# Nanobody design against a *Clostridium acetobutylicum* adenylyltransferase

The target is the probable nicotinate-nucleotide adenylyltransferase of *Clostridium acetobutylicum*, an enzyme of NAD biosynthesis. The site poses a mixed chemical problem. Acidic Asp98 and Asp100 lie close to basic Arg94, Lys97 and Lys127, so a binder has to place charge with care. Around them are greasy side chains (Met1, Leu29, Leu125, Ile153, Val157) and a polar loop at Asn154 and Asn155, where exposed backbone can also take hydrogen bonds.

The binder is a nanobody, which meets the target mostly through its three CDR loops. Its residues are numbered sequentially along the chain, not by an antibody scheme. Structures and outcomes alike are computed: a model predicts each interface and judges it, and nothing here is measured.

Target sequence: MKKKAIFGGTFNPIHNAHLNIAAKSIEKLQLDELIFVPSGNPPHKSEKGIAPAELRYEMVKEAIKDNCKFRIDDYEIKKKGISYTYETLEHFSRSQKDVDWFFIAGLDSLMDLDKWRNVNTILSLCKFIVFNRSGYNKSQVLEQKEYLEKKYINNIVFLDIKPIDISSTIIRQKIRENEYIGDLVPEKIYDIIKKNKLYV

Starting nanobody sequence: QVQLVESGGGLVRTGGSLRLSCAASGSDSRVQRFKWYRQAPGLQREWIATIYVNGLILYASSVEGRFTGSRENEETVYLYLNNLEPEDTAVYYCEVSLFGTLRNYWGQGTQVTVSS

Modelled complex:
């Protein structure tokens, strides 16, 4: 029996806070693997400056290549149309059968979960793992938790991980302003961003 | 605390059939999924099937087509073992995961013996 996690996201770009959450997830959940699944066509169209999916995939691949428990999968990139998490989970569950699945989510995802498609399918197929991050007070989180528990199957598990205050939005802003980002991402990722003139 | 009871094992001839059951009790949380494993003497435990509460059932390739899982209710599942062969001789274990927890629970197992 294997324990594996799916860490979905746009990764625009991947950064050191993503890598920290992934490493802590391996440790706290005793995972055999963690699979990064970059989105191909994120459902949010309000963000300008989304790097091409192939470059986001390359950046994730380079950022994780030295960790033997990290994997990357292009399922969502190869898929045409909008990527829905329940379809991703069904795909992985059928293709890798003796696996207990975990889905790694931040508080933003918890706050929006009731807007996702087929949430009970998601919660039936995996443990929905929520890590703390700054920007939400405890009463907001408790209210959302109680709301979701009344509406859906209750399979949400909170894990306590100290947040690192890095976001892709801050990184993209610093690049536009010609500010140093080398301590926010691995060096190889910064090189890819500069070479391809991303986020300018 | 969850307690799991497997039953339905026994001695059967090659080509025969058995129905195993797994019943979970004593938990306030509902079962997310049941798994069946087997272990022959001197071998590592082998995954056989997973039965999710949402109706999805997955099988190991070694038993697909011969074994059929089903769910009677939220706390009880069956595994139908058909066309049994001597290599199917093993202790069969049930394992469960509950919604909202990270703990898994094992039963004590039920012996299946397939004679030539």
């Amino acid at each position: 029996m294997k324990k594996k996690a799916i860490f979905g996201g746009t990764f625009n770009p991947i950064h050191n806070a993503h890598l920290n959450i992934a490493a802590k997830s391996i440790e706290k959940l005793q995972l055999d693997e963690l699979i990064f699944v970059p989105s191909g066509n994120p459902p949010h169209k309000s963000e300008k400056g989304i790097a091409p999916a192939e470059l986001r995939y390359e950046m994730v691949k380079e950022a994780i290549k030295d960790n033997c428990k990290f994997r990357i999968d292009d399922y969502e990139i190869k898929k045409k149309g909008i990527s829905y998490t329940y379809e991703t989970l069904e795909h992985f569950s059928r293709s890798q059968k003796d696996v207990d699945w975990f889905f790694i989510a931040g508080l933003d995802s918890l706050m929006d979960l009731d807007k996702w498609r087929n949430v009970n399918t998601i919660l039936s197929l995996c443990k929905f793992i929520v890590f703390n991050r700054s920007g939400y007070n405890k009463s907001q989180v408790l209210e959302q938790k109680e709301y979701l528990e009344k509406k859906y199957i209750n399979n949400i598990v909170f894990l306590d991980i100290k947040p690192i205050d890095i976001s892709s939005t801050i990184i993209r802003q610093k690049i536009r302003e010609n500010e140093y980002i080398g301590d926010l991402v691995p060096e190889k990722i910064y090189d890819i961003i500069k070479k391809n003139k991303l986020y300018v | 605390q969850v307690q799991l009871v497997e039953s339905g094992g026994g001695l059967v001839r090659t080509g025969g059939s058995l129905r195993l059951s797994c019943a979970a009790s004593g938990s306030d949380s509902r079962v997310q999924r049941f798994k069946w494993y087997r272990q022959a003497p001197g071998l590592q435990r082998e995954w056989i099937a997973t039965i999710y509460v949402n109706g999805l059932i997955l099988y190991a390739s070694s038993v697909e087509g011969r074994f059929t899982g089903s769910r009677e209710n939220e706390e009880t599942v069956y595994l139908y073992l058909n066309n049994l062969e001597p290599e199917d001789t093993a202790v069969y274990y049930c394992e469960v995961s509950l919604f909202g927890t990270l703990r898994n629970y094992w039963g004590q197992g039920t012996q299946v013996t397939v004679s030539s």

In the starting model, binder Arg33 and Lys35 in CDR1 form salt bridges with the target's acidic pair. CDR3 lies along Lys127 and the Ile153 to Asn155 loop, with Leu102 packed on Leu29 and Val157. Each variant below is built on the best design so far and compared with it.

## 1. Phe99Ser

This CDR3 change is predicted to be helpful, and the variant becomes the best design so far. In the start, binder Phe99 packs on target Ile153 and Asn155. Ser99 makes only light contact there and with neighboring Lys127 and Asn154. Binder Gln32 now packs on Asn155, while binder Asn104 loses its hydrogen bond to Asp100. On balance, these contacts don't explain the gain.

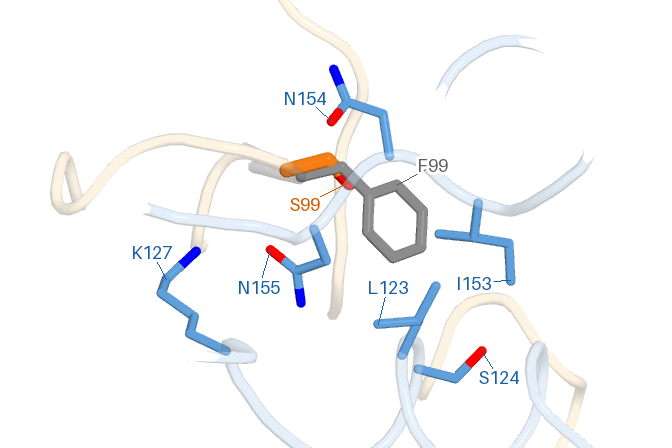
Phe99Ser, with the old side chain in gray, the new one in orange and target residues, including Lys127, Ile153 and Asn155, in blue. Only one of the repeated predictions is pictured each time, with dashes for its possible hydrogen bonds; the description keeps to bonds found in a majority of the models.

## 2. Arg33Gly

The calculation strongly disfavors this CDR1 change, so Arg33 stays. Arg33 holds a salt bridge with target Asp100, and Gly33 has no steady contact with the target. Nearby, binder Lys35 loses its salt bridge with Asp98, and Tyr37 gives up its hydrogen bond to the same residue. New contacts appear, including Tyr37 packing on Met1, but they don't make up the difference. The likely reason is the loss of positive charge facing an acidic patch.

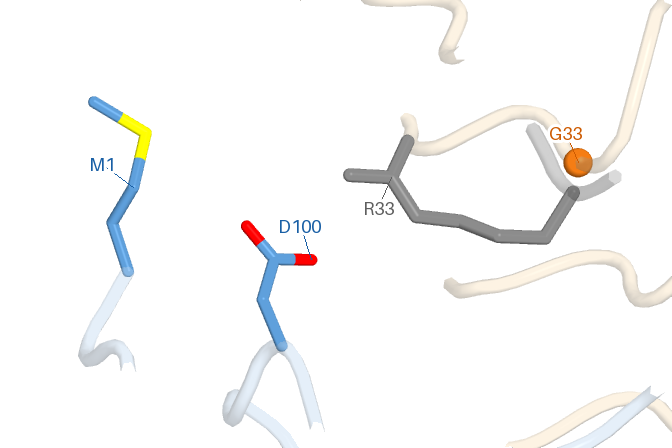
Arg33Gly, shown with target Met1 and Asp100.

## 3. Lys35Leu with Tyr59Lys

Together, these changes are expected to make a much weaker binder, and the best design so far is unchanged. Lys35, in CDR1, bridges target Asp98 and Asp100; Tyr59, in CDR2, only grazes Lys97. The variant's predicted pose is too uncertain to show what the new side chains do. Leucine can't form a salt bridge, and Lys59 would add positive charge near Lys97. Either could hurt, and the pair doesn't show which does.

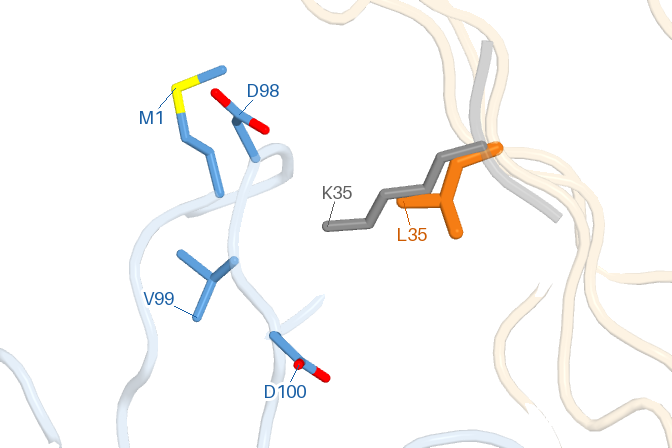
Lys35Leu, shown with target Met1, Asp98, Val99 and Asp100.

## 4. Arg33Lys with Tyr52Gly

This pair is predicted to be severely damaging and is not carried forward. The first change keeps a positive charge opposite target Asp100. The second removes a CDR2 aromatic ring that packs on target Leu125. Again, the variant has no reliable pose, so its new contacts can't be read. Losing the ring is a plausible cost, but the swap from arginine to lysine may matter too.

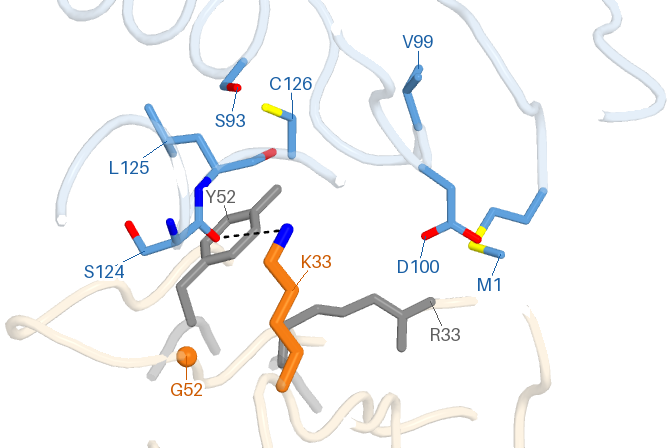
Arg33Lys and Tyr52Gly, shown with target residues including Asp100, Ser124 and Leu125.

## 5. Arg33Tyr with Gly100His

The double change is strongly disfavored by the calculation, leaving the best design so far in place. Tyr33 still reaches target Asp100, but through a hydrogen bond instead of a salt bridge. In CDR3, the backbone of Gly100 hydrogen-bonds to target Asn154 and Asn155; His100 merely brushes them. Ser99 gains contacts with both asparagines, without rescuing the design. The lost charge pairing and the bulk at position 100 are both suspects, and this variant can't separate them.

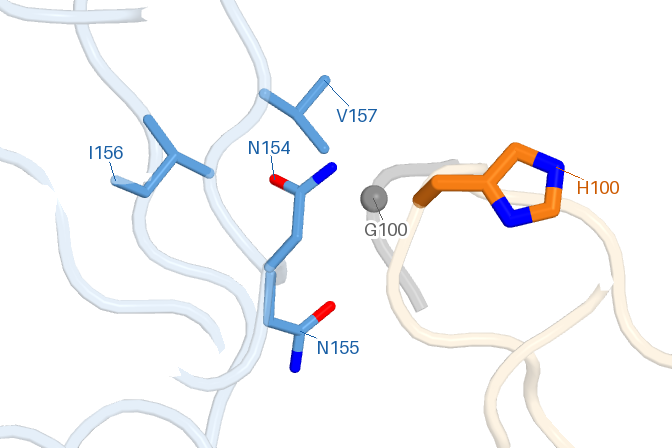
Gly100His, shown with target Asn154, Asn155, Ile156 and Val157.

## 6. Arg103Asn

This CDR3 change is predicted to be tolerated, with no meaningful difference from the best design so far, which keeps Arg103. Neither arginine nor asparagine makes steady contact with the target. That fits the neutral result: a side chain that isn't engaged has little to lose.

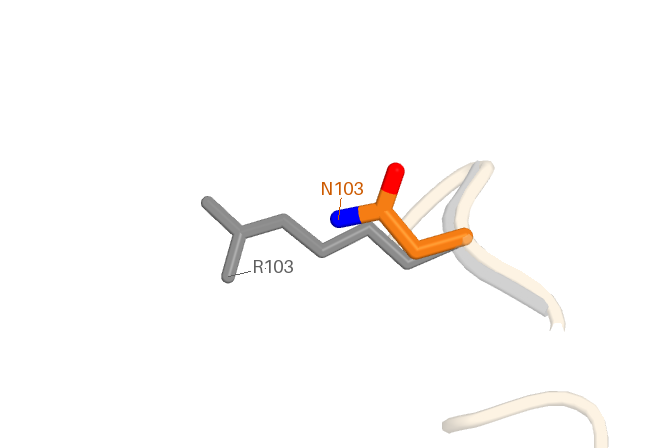
Arg103Asn, where no target residue is close enough to be drawn.

## 7. Leu56Ile

Exchanging these similar CDR2 side chains is predicted to be harmless, but it brings no real gain and isn't adopted. Leu56 lightly touches target Arg94 and Leu125, whereas Ile56 packs on Leu125. The two residues are alike in size and greasiness, which probably explains why the firmer contact changes so little.

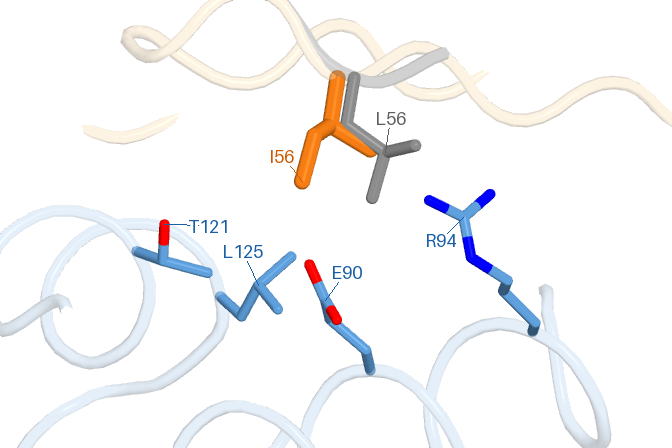
Leu56Ile, shown with target Glu90, Arg94, Thr121 and Leu125.

## 8. Val31Ile with Val53Ile

These two changes are predicted to be advantageous together, and the variant becomes the best design so far. In CDR1, position 31 has no steady target contact before or after. In CDR2, Val53 only skims target Ser124 and Ile153, while the slightly larger Ile53 packs on both. That extra greasy contact is a reasonable explanation, although neither change is tested alone.

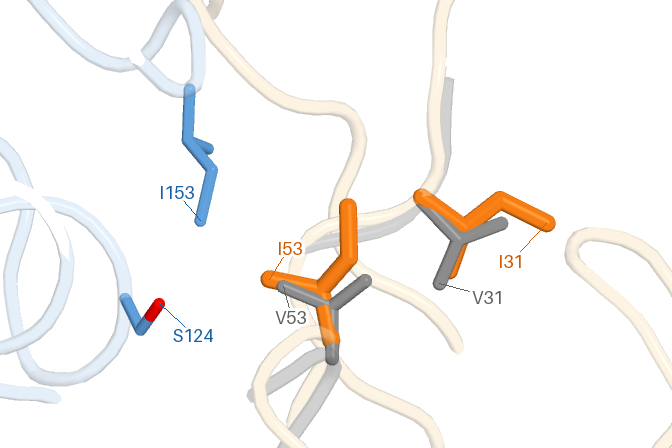
Val53Ile and Val31Ile, shown with target Ser124 and Ile153.

## 9. Glu95Thr with Gly100Gln

This CDR3 pair is expected to be a far weaker binder, so both original residues stay. Glu95 touches target Met1 lightly, and Thr95 makes no steady contact. Gln100 finds hydrogen bonds to target Glu149 and Asn154 and packs on Asn154, but the backbone bonds Gly100 made to Asn154 and Asn155 are gone. Binder Ile53 also stops packing on Ser124. The new polar contacts evidently don't compensate, though the blame can't be divided between the two changes.

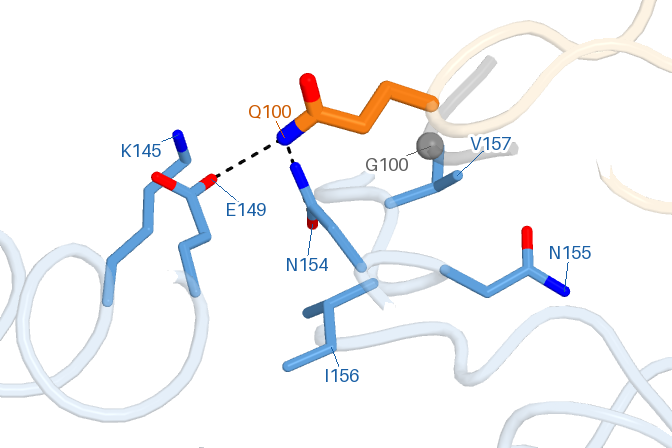
Gly100Gln, shown with target residues including Glu149, Asn154 and Asn155.

## 10. Thr101Asp

On its own, this CDR3 change is predicted to be harmful, and Thr101 is retained. The backbone at position 101 bonds to target Lys127 with either residue, so that link isn't the problem. The losses are elsewhere: Ile53 no longer packs on target Ser124 or Ile153, and Gly100 loses its backbone bond with Asn154. Those losses may account for the result, despite a new hydrogen bond from Ser99 to the backbone of Asn154.

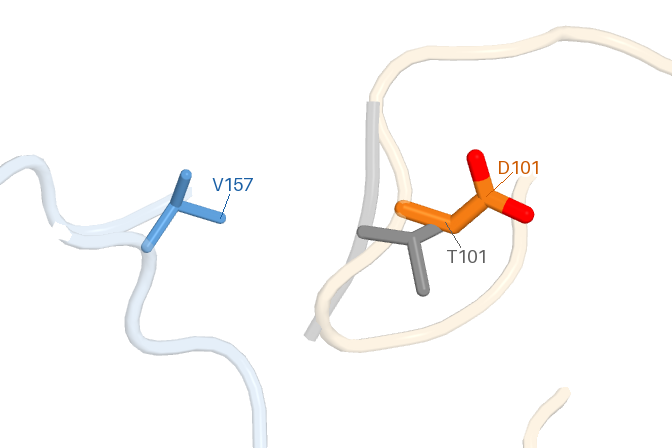
Thr101Asp, shown with target Val157.

## 11. Tyr59Asp with Glu95Leu

The calculation heavily disfavors this combination, and the best design so far stands. Asp59, in CDR2, makes a backbone hydrogen bond to target Lys97, which Tyr59 only grazed. In CDR3, Leu95 packs on target Met1, where Glu95 had little contact. Yet Ser97 loses its hydrogen bond to Lys127, and Ile53 its packing on Ser124. Better local contacts thus accompany a much worse prediction, and the changes can't be judged separately.

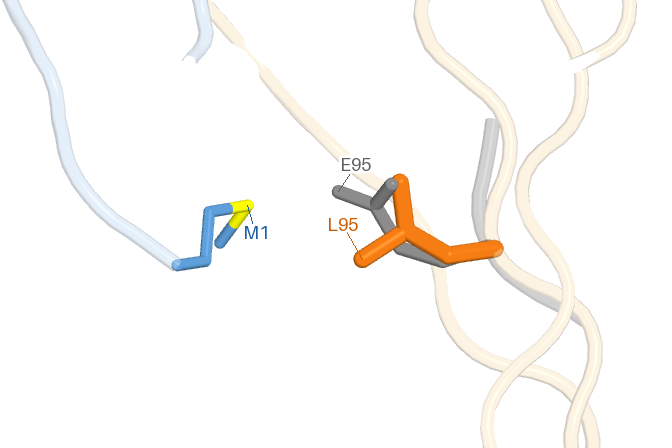
Glu95Leu, shown with target Met1.

## 12. Glu95Ile with Leu98Trp

Paired in CDR3, these changes are predicted to be highly damaging, and neither is kept. Glu95 has only a light contact with target Met1, while the backbone of Leu98 bonds to Lys127. No trustworthy pose emerges for the variant, so its contacts can't explain the drop. Tryptophan's bulk may be hard to fit here, but the change at position 95 could contribute just as well.

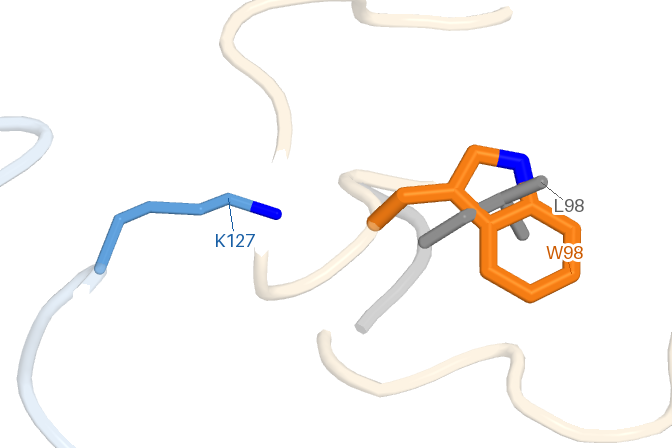
Leu98Trp laid onto the earlier design's pose, shown with target Lys127.

## 13. Ile53Tyr

This CDR2 change comes out neutral: the variant is predicted to be on a par with the best design so far, which keeps Ile53. Tyr53 still packs on target Ile153 but gives up Ser124. Meanwhile, Ser99 gains packing on Ile153 and a hydrogen bond to the backbone of Asn154. These gains and losses may roughly cancel, with the aromatic ring still able to cover a greasy target residue.

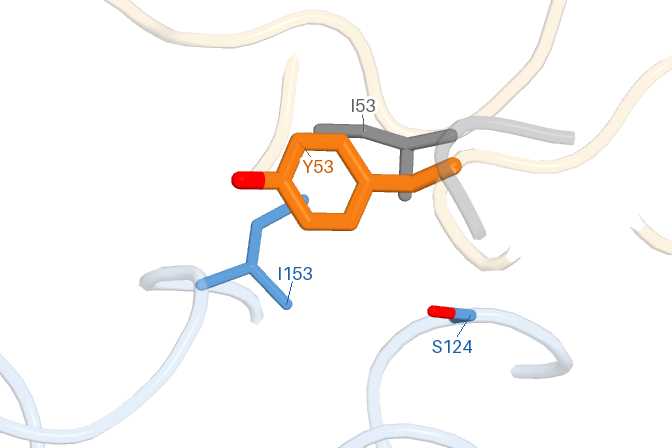
Ile53Tyr, shown with target Ser124 and Ile153.

## 14. Leu102Ala

Trimming this CDR3 side chain is predicted to be very harmful, so Leu102 remains. Leu102 packs on target Leu29 and Val157. Ala102 loses both and is left with slight contact to Lys3 and Lys127. As the only change in the variant, it points to a clear inference: alanine is too small to fill the greasy spot that leucine occupies.

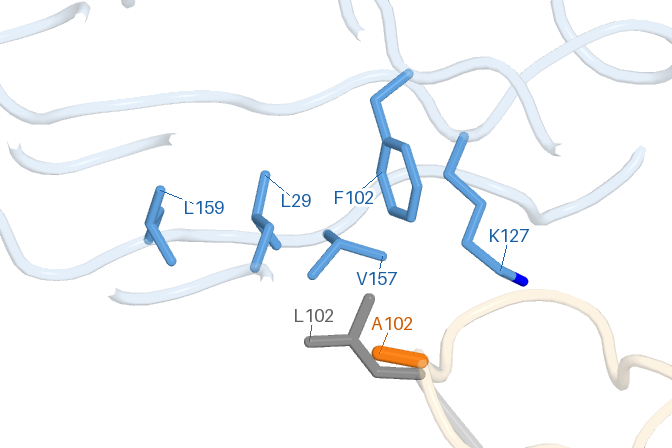
Leu102Ala, shown with target residues including Leu29, Lys127 and Val157.

## 15. Ser99Gly

Removing the serine side chain is predicted to be harmless, but not better, and Ser99 stays. Both residues make the same faint contacts with target Lys127, Asn154 and Asn155. Binder Leu58 stops packing on Lys97, with no evident penalty. The serine side chain probably contributes little at this point.

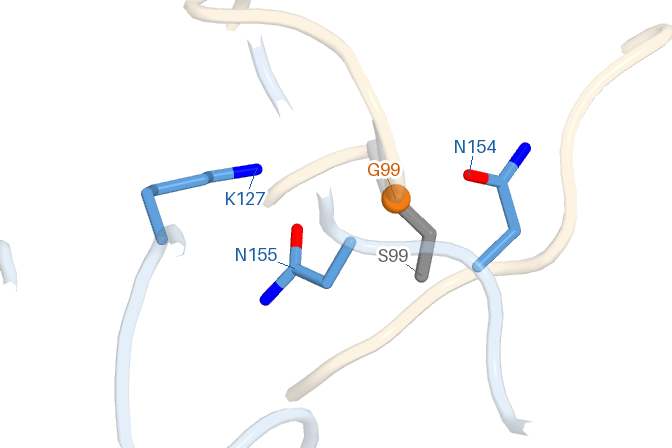
Ser99Gly, shown with target Lys127, Asn154 and Asn155.

## 16. Arg33Tyr with Gly100Thr

This combination is expected to bind far more weakly and is set aside. Tyr33 hydrogen-bonds to and packs on target Asp100, but has no charge to offer it. Thr100 packs on Asn154 in place of the backbone bonds Gly100 makes to Asn154 and Asn155. Ile53 and Leu58 also lose packing, on Ser124 and Lys97 respectively. The missing salt bridge is a likely contributor, but the share due to Thr100 remains unknown.

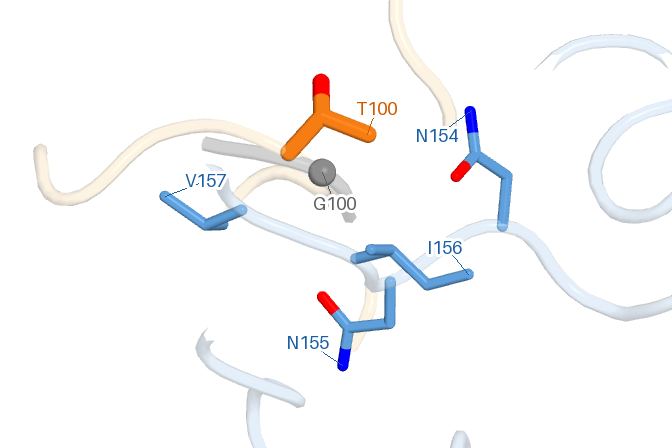
Gly100Thr, shown with target Asn154, Asn155, Ile156 and Val157.

## 17. Arg30Gly with Asn54Glu

The pair is predicted to be tolerated, roughly level with the best design so far, and isn't carried forward. In CDR1, Arg30 lightly touches target Ile153, a contact Gly30 lacks. In CDR2, Asn54 packs on Ser124; Glu54 spreads onto Asn120 and Ile153 as well and adds a backbone hydrogen bond to Ser124. Ile53, however, loses its packing on Ile153. The contacts don't show why the broader reach brings no gain.

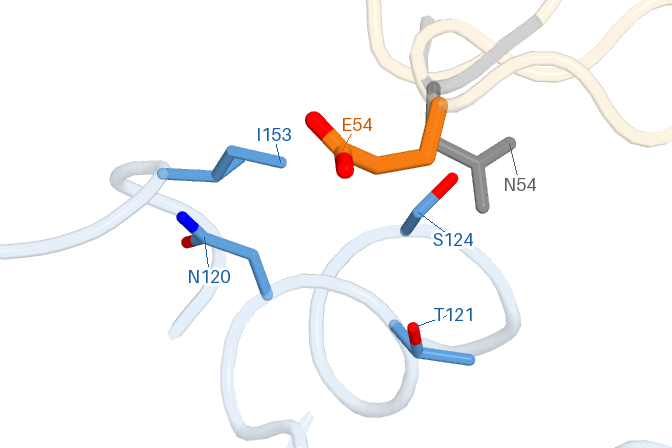
Asn54Glu, shown with target Asn120, Thr121, Ser124 and Ile153.

## 18. Ser99Leu with Thr101Asp

Together, these CDR3 changes are favored by the calculation, and the variant becomes the best design so far. Leu99 packs on target Ile153 and Asn155, which Ser99 barely met. Asp101 keeps the backbone bond to Lys127, and Asn104 regains a hydrogen bond to Asp100. Gln32 and Ile53 each lose some packing. Since Thr101Asp alone is predicted to be harmful, the benefit must depend on Leu99, either by itself or in partnership with Asp101. Greasy contact with Ile153 is a plausible part of it.

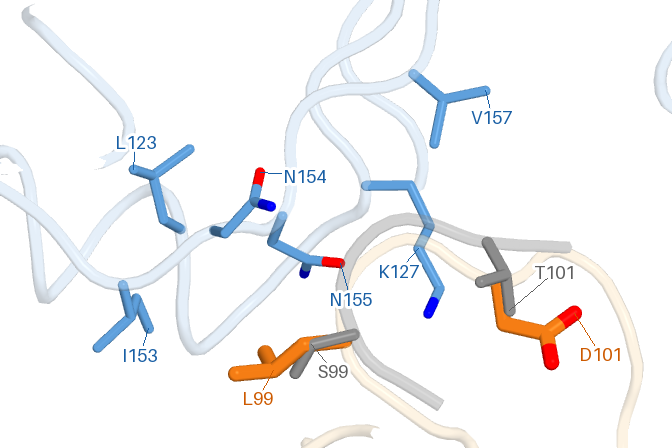
Ser99Leu and Thr101Asp, shown with target residues including Lys127, Ile153 and Asn155.

## The final design

This last variant is the best overall, and it is predicted to be a far stronger binder than the start. It differs from the start by Val31Ile, Val53Ile, Phe99Leu and Thr101Asp.

Final nanobody sequence: QVQLVESGGGLVRTGGSLRLSCAASGSDSRIQRFKWYRQAPGLQREWIATIYINGLILYASSVEGRFTGSRENEETVYLYLNNLEPEDTAVYYCEVSLLGDLRNYWGQGTQVTVSS

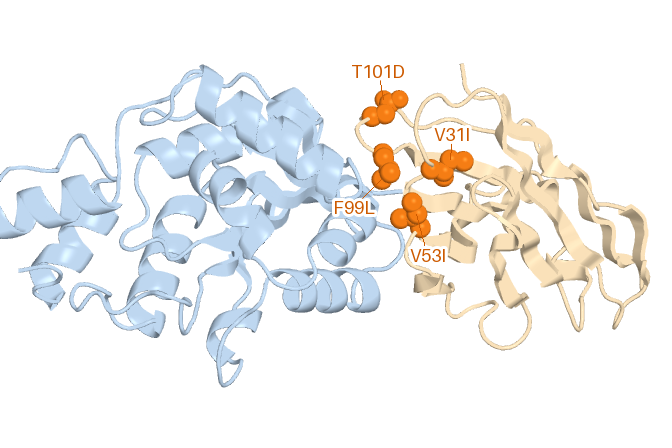
The whole final complex, with the target in pale blue, the binder in pale orange and the side chains that differ from the start as orange spheres.

## What this target wants from a binder

The predictions favor positive charge facing target Asp98 and Asp100. Arg33 has the firmest support, because glycine alone is strongly disfavored there. Tyrosine and lysine also appear only in poor variants, though always beside another change. Lys35 makes similar salt bridges, but its one replacement was also paired.

They also favor a greasy side chain at position 102, large enough to cover Leu29 and Val157; alanine falls well short. At position 53, isoleucine or tyrosine can cover Ile153. Position 99 is more flexible: serine is predicted to improve on phenylalanine, glycine matches serine, and leucine does better still alongside Asp101. Asp101 should be judged with its neighbor, since it is disfavored next to Ser99.

Gly100 is best left alone. Histidine, glutamine and threonine all appear in strongly disfavored variants, each with a second change, and all lose backbone bonds to the asparagine loop. Glu95 also merits caution: it sits near Asp100 with the same charge, yet every variant replacing it fares badly, again always in a pair. Positions 56 and 103 look more forgiving of the changes tried.

The broader lesson is that a new contact is not automatically a gain. Several variants add packing or hydrogen bonds and are still predicted to be weaker, often where an established salt bridge or backbone bond has gone.